Scientist: A glycine sits partway along a helix at this site, leaving an opening among larger side chains. The target is the PTS EIIB type-2 domain of the fructose-specific EIIB'BC component from Vibrio cholerae serotype O1, and the binder is an antibody Fv.

Target sequence: MKIAIVTACPSGVANSIIAAGLLQQASKTLGWEAYIECHSTVIAGHTLSEEEINKADLVILAANGKIDMQRFVGKKVYQSPITACTSDPVGYLKQAAE

Starting design: VH: QVQLQQSGPRLVRPSQTLSLTCAISGDSITSSNVLWNWIRQSPSRGLEWLGYTIYSGRINNDYAVSVKSRITVNPDTSRNQFTLQLNSVTPEDTALYYCARWYIFIPADYWGQGTLVTVSS VL: QSALTQPASVSGSPGQSITISCTGTSSDEESLNAISWYQQHPDKAPKVLLYYVNFRDSGVSSRFSGSKSGNTASLTISGLQAEDQADYHCSSFPEGGQTVFGGGTKLTVL

Predicted complex (target, then binder):
């Protein structure tokens, strides 16, 4: 399974980074390929390319605050607060995929 | 393969500036999602994070509160390296200094070889 | 500053299991999801063993495992071997981004 992940916390340093790392490791555990975009007060990291978004079977948006949804039109999107994924990231991804 | 090669003087006198360099191969100082860190180790304080630099469209730095008034970490994109400058050193700054790469999804995955710096007259 | 408390030393015999604790304050529970563990042999740089509590770095033996409960993370080494004798450090990445290390634990293999 191929997933695109966006984590974002405009007011924090660590929370979006931790969520991105946890979801990357959970993806490896499931044998899934993950493309990750992470934003915090110190990181304006890799922006997902059109190719990465188009390849993805599922888009995960773990964010506090607004995300521009236009680049995800037509994609299956699972949206949550950042903290929803931190205690059981593998279970979170399974639930997002149904 | 990422490698971090440290250089700099091993003896510094009190009140002077400690200056160390970390040269990067197998990666770029401008890589997104990478924090470039300095960490030191002493018998009395163990491992102690000093600060990082990250190039993320602009240079962002953060420093440990304990050294914030005396420290600067500078990236050098032309030489693919970054430096530590610690001003006004005292014998309390005697330590083994490491640089480390922190890929933001995998903490401290590559370390330099370490530089033992002695602050003494 | 947030501090991570480790025992100063632990010991075990070959073949036994040992556990090293890393305890934060009660406010550190969420930051302990980003706990990492480093092994350091004499005169060597630290080497990452585990990150995000229980993910092993490439090439690290499955004898090393991690867990977390509340504000305490644990490193467990099963089937203890002579080469496991080293210093072990925990580290966290708390909300403010000020990386913290534990005081370190010296493991002696008897």

How do they meet?

Colleague: That glycine is target G21, numbering each chain sequentially, and VH F105 and VL Y52 both lie against it. VL covers the helix from target A14 to Q25, while CDR-H2 hydrogen-bonds to a loop at target V42 and A44. All the structures and outcomes here come from computation, with nothing measured.

Scientist: What does VH F105Y do in CDR-H3?

Colleague: Predicted affinity is about the same, so the start remains the running best. Tyrosine still covers target A20, G21 and Q24, though it gives up I36. Contacts elsewhere come and go, and the added hydroxyl brings no evident benefit.

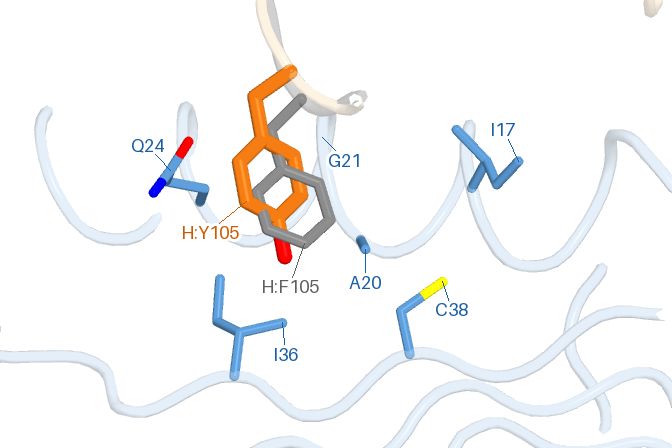
VH F105Y, with the old side chain gray, the new one orange, and target residues including A20, G21, Q24 and I36 blue. Dashes in these pictures mark polar contacts in a single prediction; the discussion ignores those that don't recur across predictions.

Scientist: And VL N33Q+G96W, in CDR-L1 and CDR-L3?

Colleague: That is a poorer predicted binder. The glutamine only grazes the target, while tryptophan rests on target V13, which glycine hardly reached. Despite new contacts at target G45 and H46, CDR-H2 loses its bonds to V42 and A44. The added bulk may disturb the fit, but neither edit is isolated.

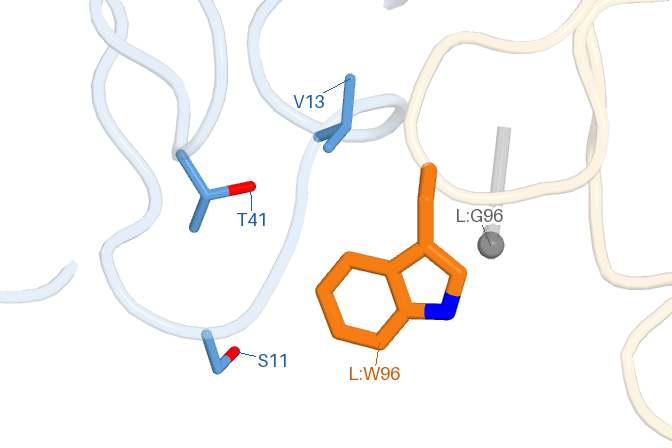
VL G96W beside target S11, V13 and T41.

Scientist: How does VL E95D fare in CDR-L3?

Colleague: Predicted affinity is far lower. The glutamate bonds backbone to backbone with target A14 and also hydrogen-bonds to N15. Aspartate keeps the charge with less reach, but this complex cannot be placed reliably, so its contacts offer no explanation.

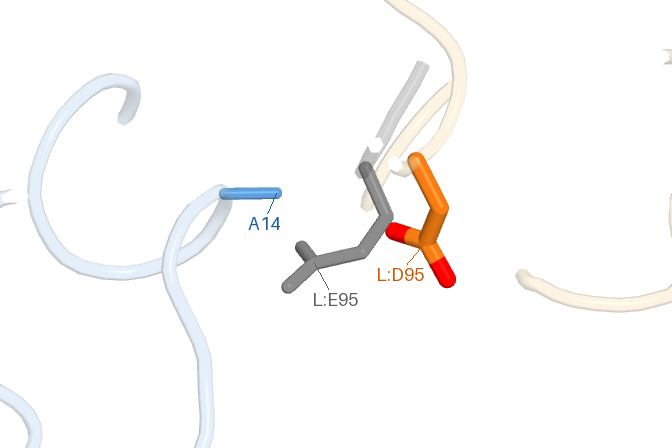
VL E95D near target A14, with the old binder laid onto the new pose.

Scientist: What about VL F93L, in the same loop?

Colleague: It lowers predicted affinity. Leucine meets target A14 and I17 as phenylalanine does, yet the CDR-H2 backbone bonds disappear and VH I104 leaves target I17, while other contacts form. The broad ring may help seat the whole Fv.

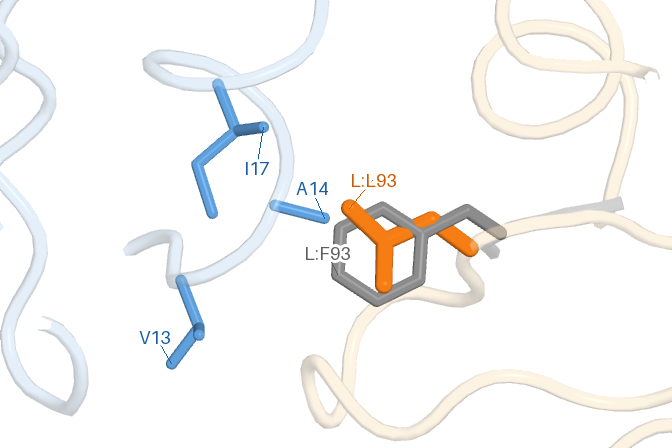
VL F93L with target V13, A14 and I17.

Scientist: What comes of VH N33Y, in CDR-H1?

Colleague: It is a better predicted binder and becomes the running best. Asparagine only skims target I43, G45 and H46. Tyrosine lies against those and C38, and hydrogen-bonds to the backbone of target I36, C38 and H46. A long ring with a polar tip seems well suited to spanning this loop and strand.

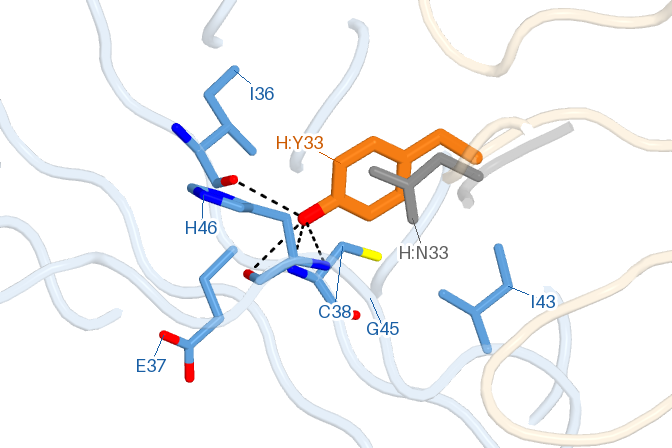
VH N33Y among target I36, C38, I43, G45 and H46.

Scientist: From there, what does VH Y33S + VL E30K give?

Colleague: Lower predicted affinity. Serine loses the tyrosine's packing and backbone bonds, keeping just a faint touch on target I43. In CDR-L1, lysine settles against target T83, which glutamate scarcely met. The missing ring is a plausible cause, though the lysine may contribute.

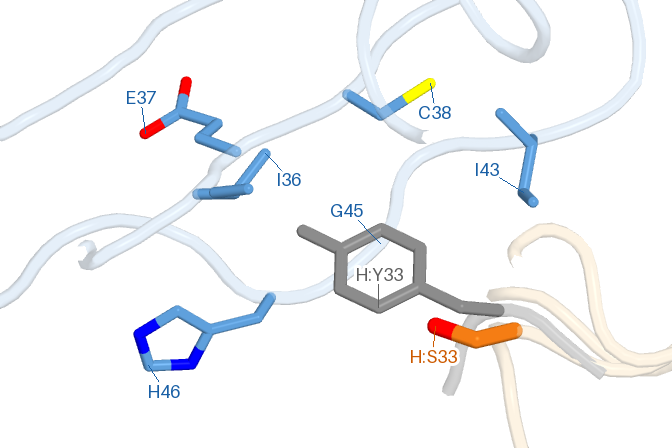
VH Y33S facing target I36, C38, I43 and H46.

Scientist: How about VL N33T+Y52W, across CDR-L1 and CDR-L2?

Colleague: The pair makes a poorer predicted binder. Threonine stays at the fringe of target I18, L22 and T86, like asparagine, and tryptophan covers target I18, G21 and L22, like tyrosine. These unchanged contacts don't account for the drop.

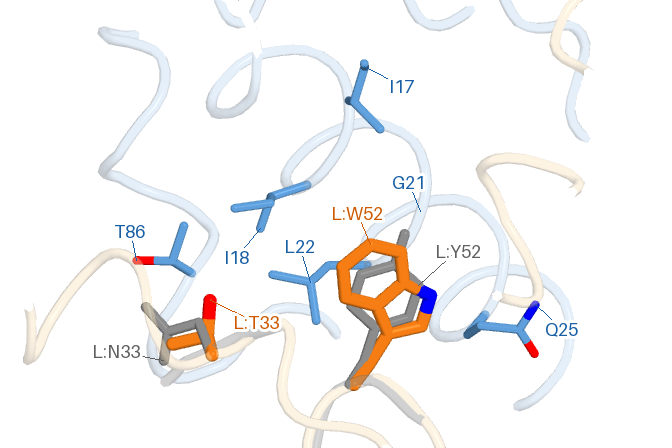
VL N33T+Y52W with target I18, G21, L22 and T86.

Scientist: And the trial of VL G97V, in CDR-L3?

Colleague: Predicted affinity falls. Glycine merely brushes target V13, whereas valine presses on I17 and V42. CDR-H3 gains contacts too, but VH Y33 loses its bonds to target I36 and C38. Filling this space may pull the Fv away from more useful interactions.

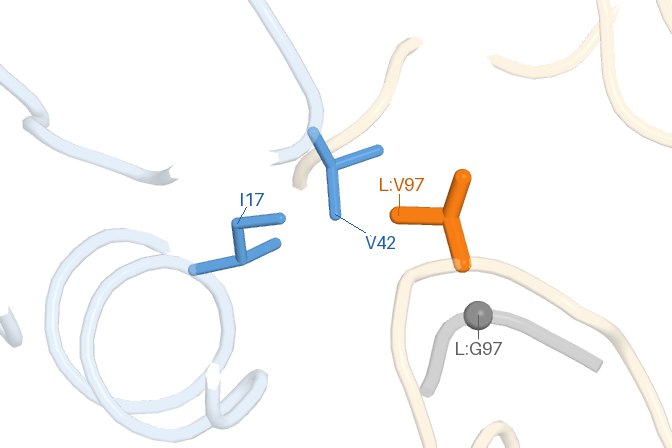
VL G97V near target I17 and V42, with the old binder laid onto the new pose.

Scientist: What happens with VH I106E, in CDR-H3?

Colleague: Predicted affinity is higher, and the edit joins VH N33Y in the running best. Isoleucine hardly engages target Q25, while glutamate forms a salt bridge with target K28, further along the helix. Pairing those charges apparently outweighs losing the bond from VH Y33 to target I36.

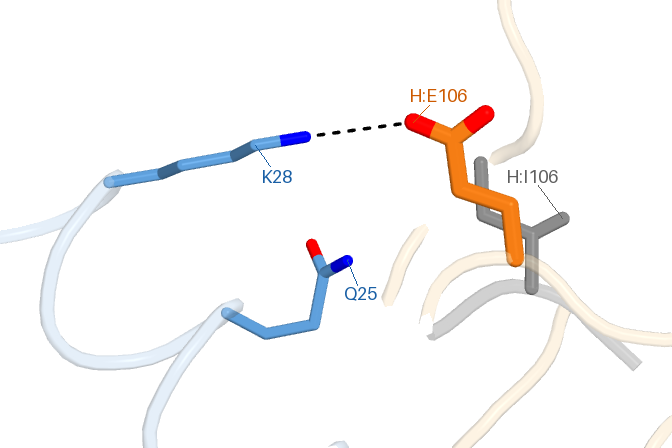
VH I106E beside target Q25 and K28.

Scientist: What of VL N54R+E95D?

Colleague: It is a slightly better predicted binder, so both edits carry forward. VL position 54, in CDR-L2, has no lasting target contact before or after. The aspartate keeps the backbone bond to target A14 but lets go of N15, so the contacts don't explain the gain. Since VL E95D alone does so badly in the starting design, its effect seems to depend on the surrounding sequence.

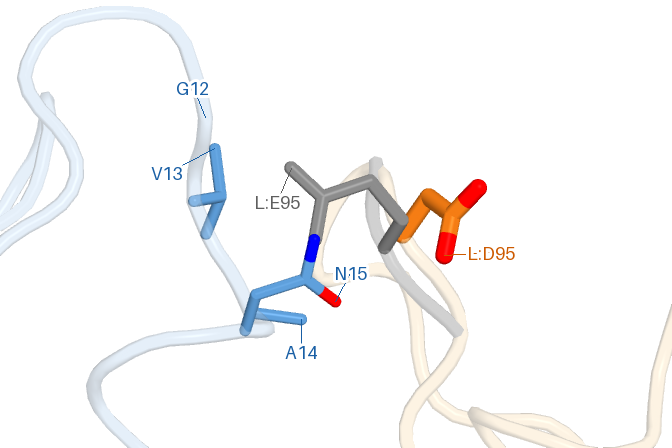
VL E95D with target G12, V13, A14 and N15.

Scientist: Where does VL Y52Q leave things?

Colleague: With far lower predicted affinity. Glutamine still meets target G21 and L22, and even hydrogen-bonds to the L22 backbone. But the Fv shifts, and VH loses contacts at target V42 and I43 while making others. I infer that tyrosine's flat ring fits over the glycine in a way a flexible amide cannot.

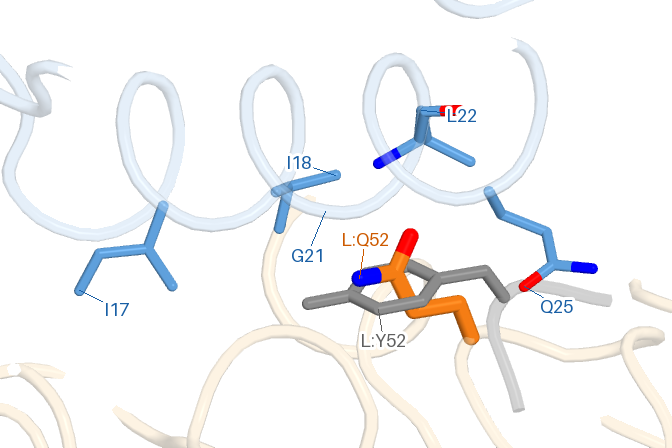
VL Y52Q against target I18, G21, L22 and Q25.

Scientist: On the other chain, what does VH Y52W do in CDR-H2?

Colleague: Predicted affinity hardly moves, and the running best stands. Tyrosine sits at the edge of target V13 and V42, and the larger tryptophan makes fuller contact with V42. Gains and losses may cancel, since VH E106 adds a bond to target Q24 while VL D95 loses its bond to A14.

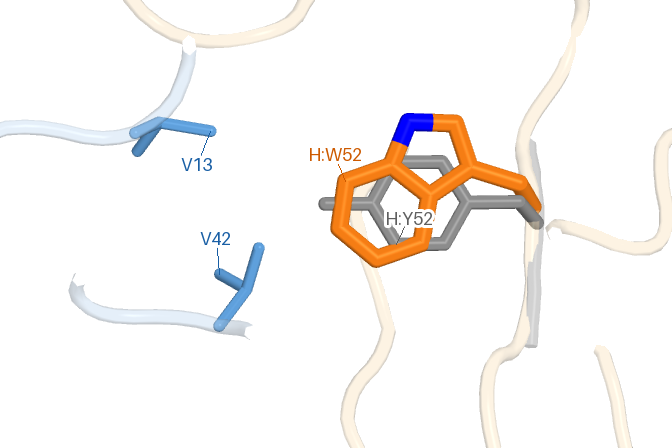
VH Y52W near target V13 and V42.

Scientist: And VH Y33N + VL E30R?

Colleague: That variant is a poorer predicted binder. Returning to asparagine removes the ring's packing and its backbone bonds to target C38 and H46. Arginine gives up the hydrogen bond that glutamate now makes to target T86, and only skims N15 and T83. Either loss could matter.

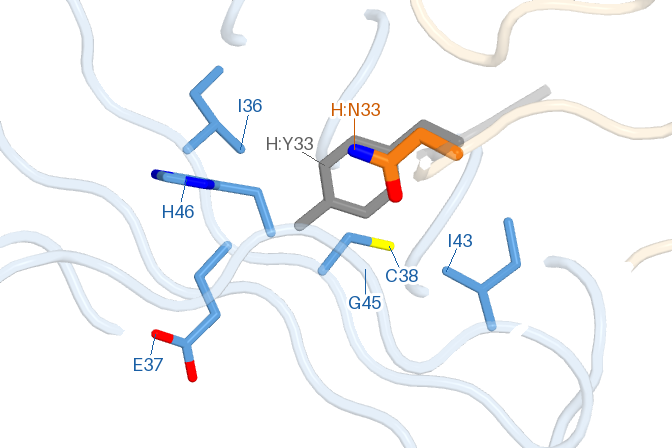
VH Y33N with target C38, I43, G45 and H46.

Scientist: How does VL F55N+F93Y compare?

Colleague: Its predicted affinity is lower. The asparagine, in CDR-L2, keeps contact with target Q25, and the tyrosine keeps A14 and I17. However, the framework residue VL Y51 leaves target Q25. Less aromatic cover there could be costly, as could a hydroxyl beside nonpolar residues, and this trial cannot separate them.

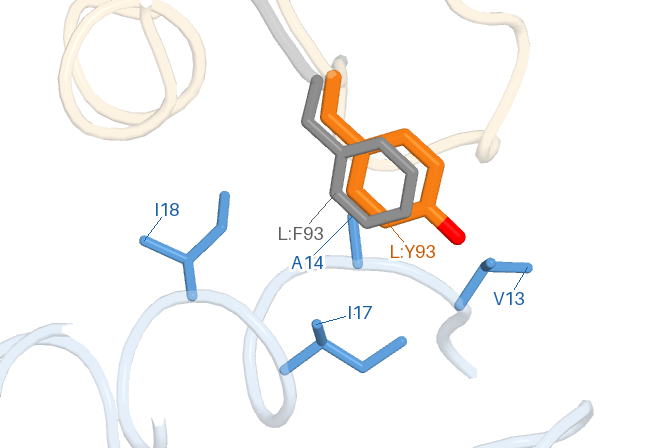
VL F93Y beside target A14, I17 and I18.

Scientist: What is the result for VH F105Y + VL P94G?

Colleague: Predicted affinity is essentially unchanged, and neither edit is kept. Tyrosine holds target A20, Q24 and I36 and the bond from its own backbone to Q25, but drops G21. In CDR-L3, glycine grazes target A14 as proline does. Neighbouring VL D95 loses its bond to A14, perhaps because the loop is looser.

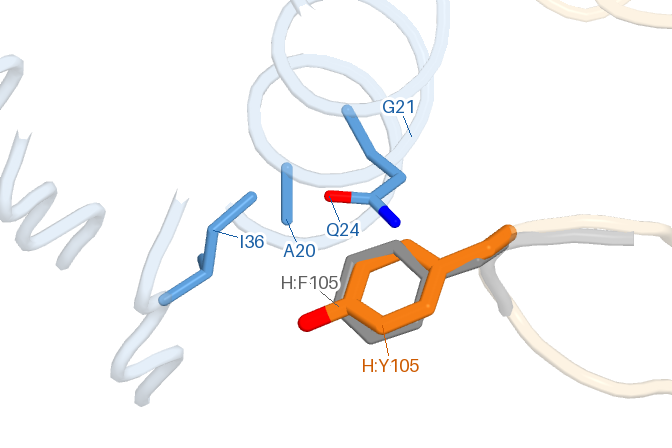
VH F105Y among target A20, G21, Q24 and I36.

Scientist: And VL F93M?

Colleague: Methionine makes a poorer predicted binder. It reaches the same target A14 and I17, so the contacts alone don't say why. Taken with the leucine result, it suggests that this patch prefers phenylalanine's rigid, flat shape to other hydrophobic side chains.

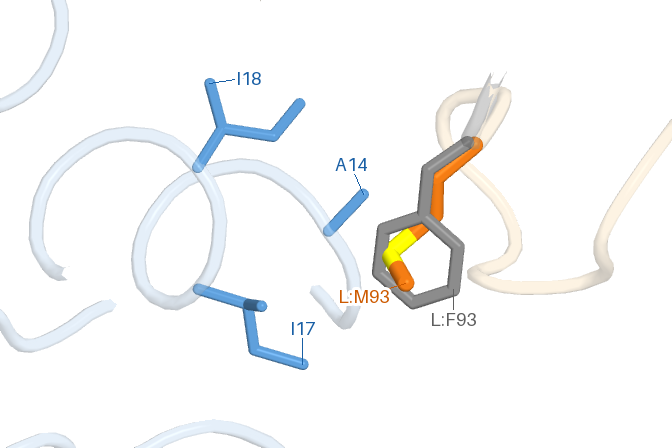
VL F93M facing target A14, I17 and I18.

Scientist: What does VL N33Y bring in CDR-L1?

Colleague: Lower predicted affinity. Asparagine rests on target T86, and tyrosine extends to L22 and S87 as well. Across the interface, VH rearranges on the target loop, gaining some contacts but losing the VH S56 bond to A44 and VH N60 packing on V42. The local gain may come at the expense of the overall fit.

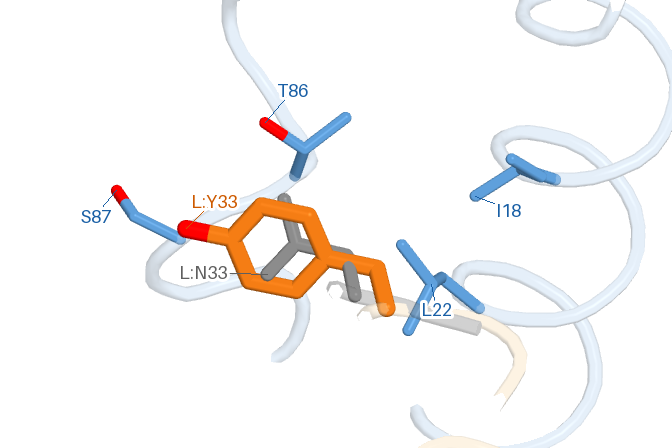
VL N33Y with target I18, L22, T86 and S87.

Scientist: How about VH F105Y + VL E30I?

Colleague: Predicted affinity rises, making this the running best. Tyrosine keeps the phenylalanine's contacts except target G21. Isoleucine trades glutamate's hold on target T86 for packing against N15, I18 and T83, where a branched hydrocarbon can cover nonpolar surface. VH F105Y makes little difference in earlier trials, which points toward VL E30I, though that edit is never tested alone.

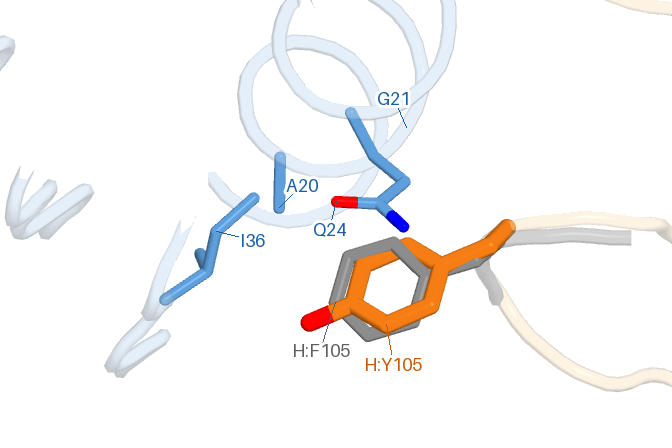
VH F105Y beside target A20, G21, Q24 and I36.

Scientist: Which design is best overall?

Colleague: That one, carrying VH N33Y+F105Y+I106E and VL E30I+N54R+E95D. It is a far better predicted binder than the start, and its interface is modelled with confidence.

Final design: VH: QVQLQQSGPRLVRPSQTLSLTCAISGDSITSSYVLWNWIRQSPSRGLEWLGYTIYSGRINNDYAVSVKSRITVNPDTSRNQFTLQLNSVTPEDTALYYCARWYIYEPADYWGQGTLVTVSS VL: QSALTQPASVSGSPGQSITISCTGTSSDEISLNAISWYQQHPDKAPKVLLYYVRFRDSGVSSRFSGSKSGNTASLTISGLQAEDQADYHCSSFPDGGQTVFGGGTKLTVL

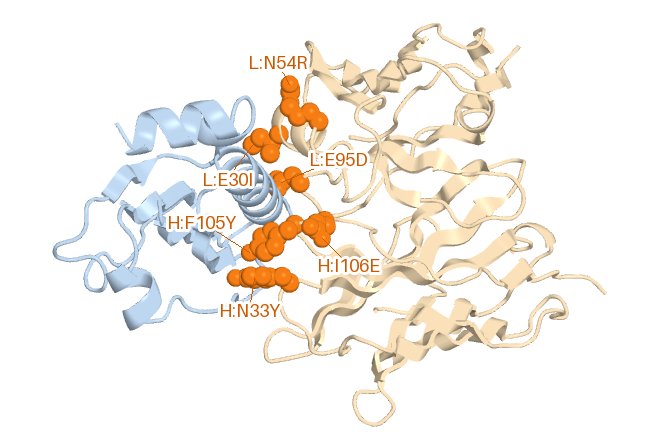
The whole final complex, with the target pale blue, the binder pale orange, and side chains that differ from the start as orange spheres.

Scientist: So what does this target want from a binder?

Colleague: The predictions favor particular rings along the helix: phenylalanine at VL 93 against target A14 and I17, tyrosine at VL 52 over G21 and L22, and either ring at VH 105 against A20 and Q24. They also favor tyrosine at VH 33 to reach the backbone of the target's strand and loop, glutamate at VH 106 opposite target K28, and probably isoleucine at VL 30 beside target I18. VH S56 and N60 and VL D95 complete the interface with hydrogen bonds to the target backbone.

They disfavor replacing the rings at VL 52 and 93 with flexible side chains, and adding bulk at VL 33 or 97, or possibly VL 96. Those larger residues touch more of the target themselves, but VH loses hydrogen bonds elsewhere and predicted affinity is lower.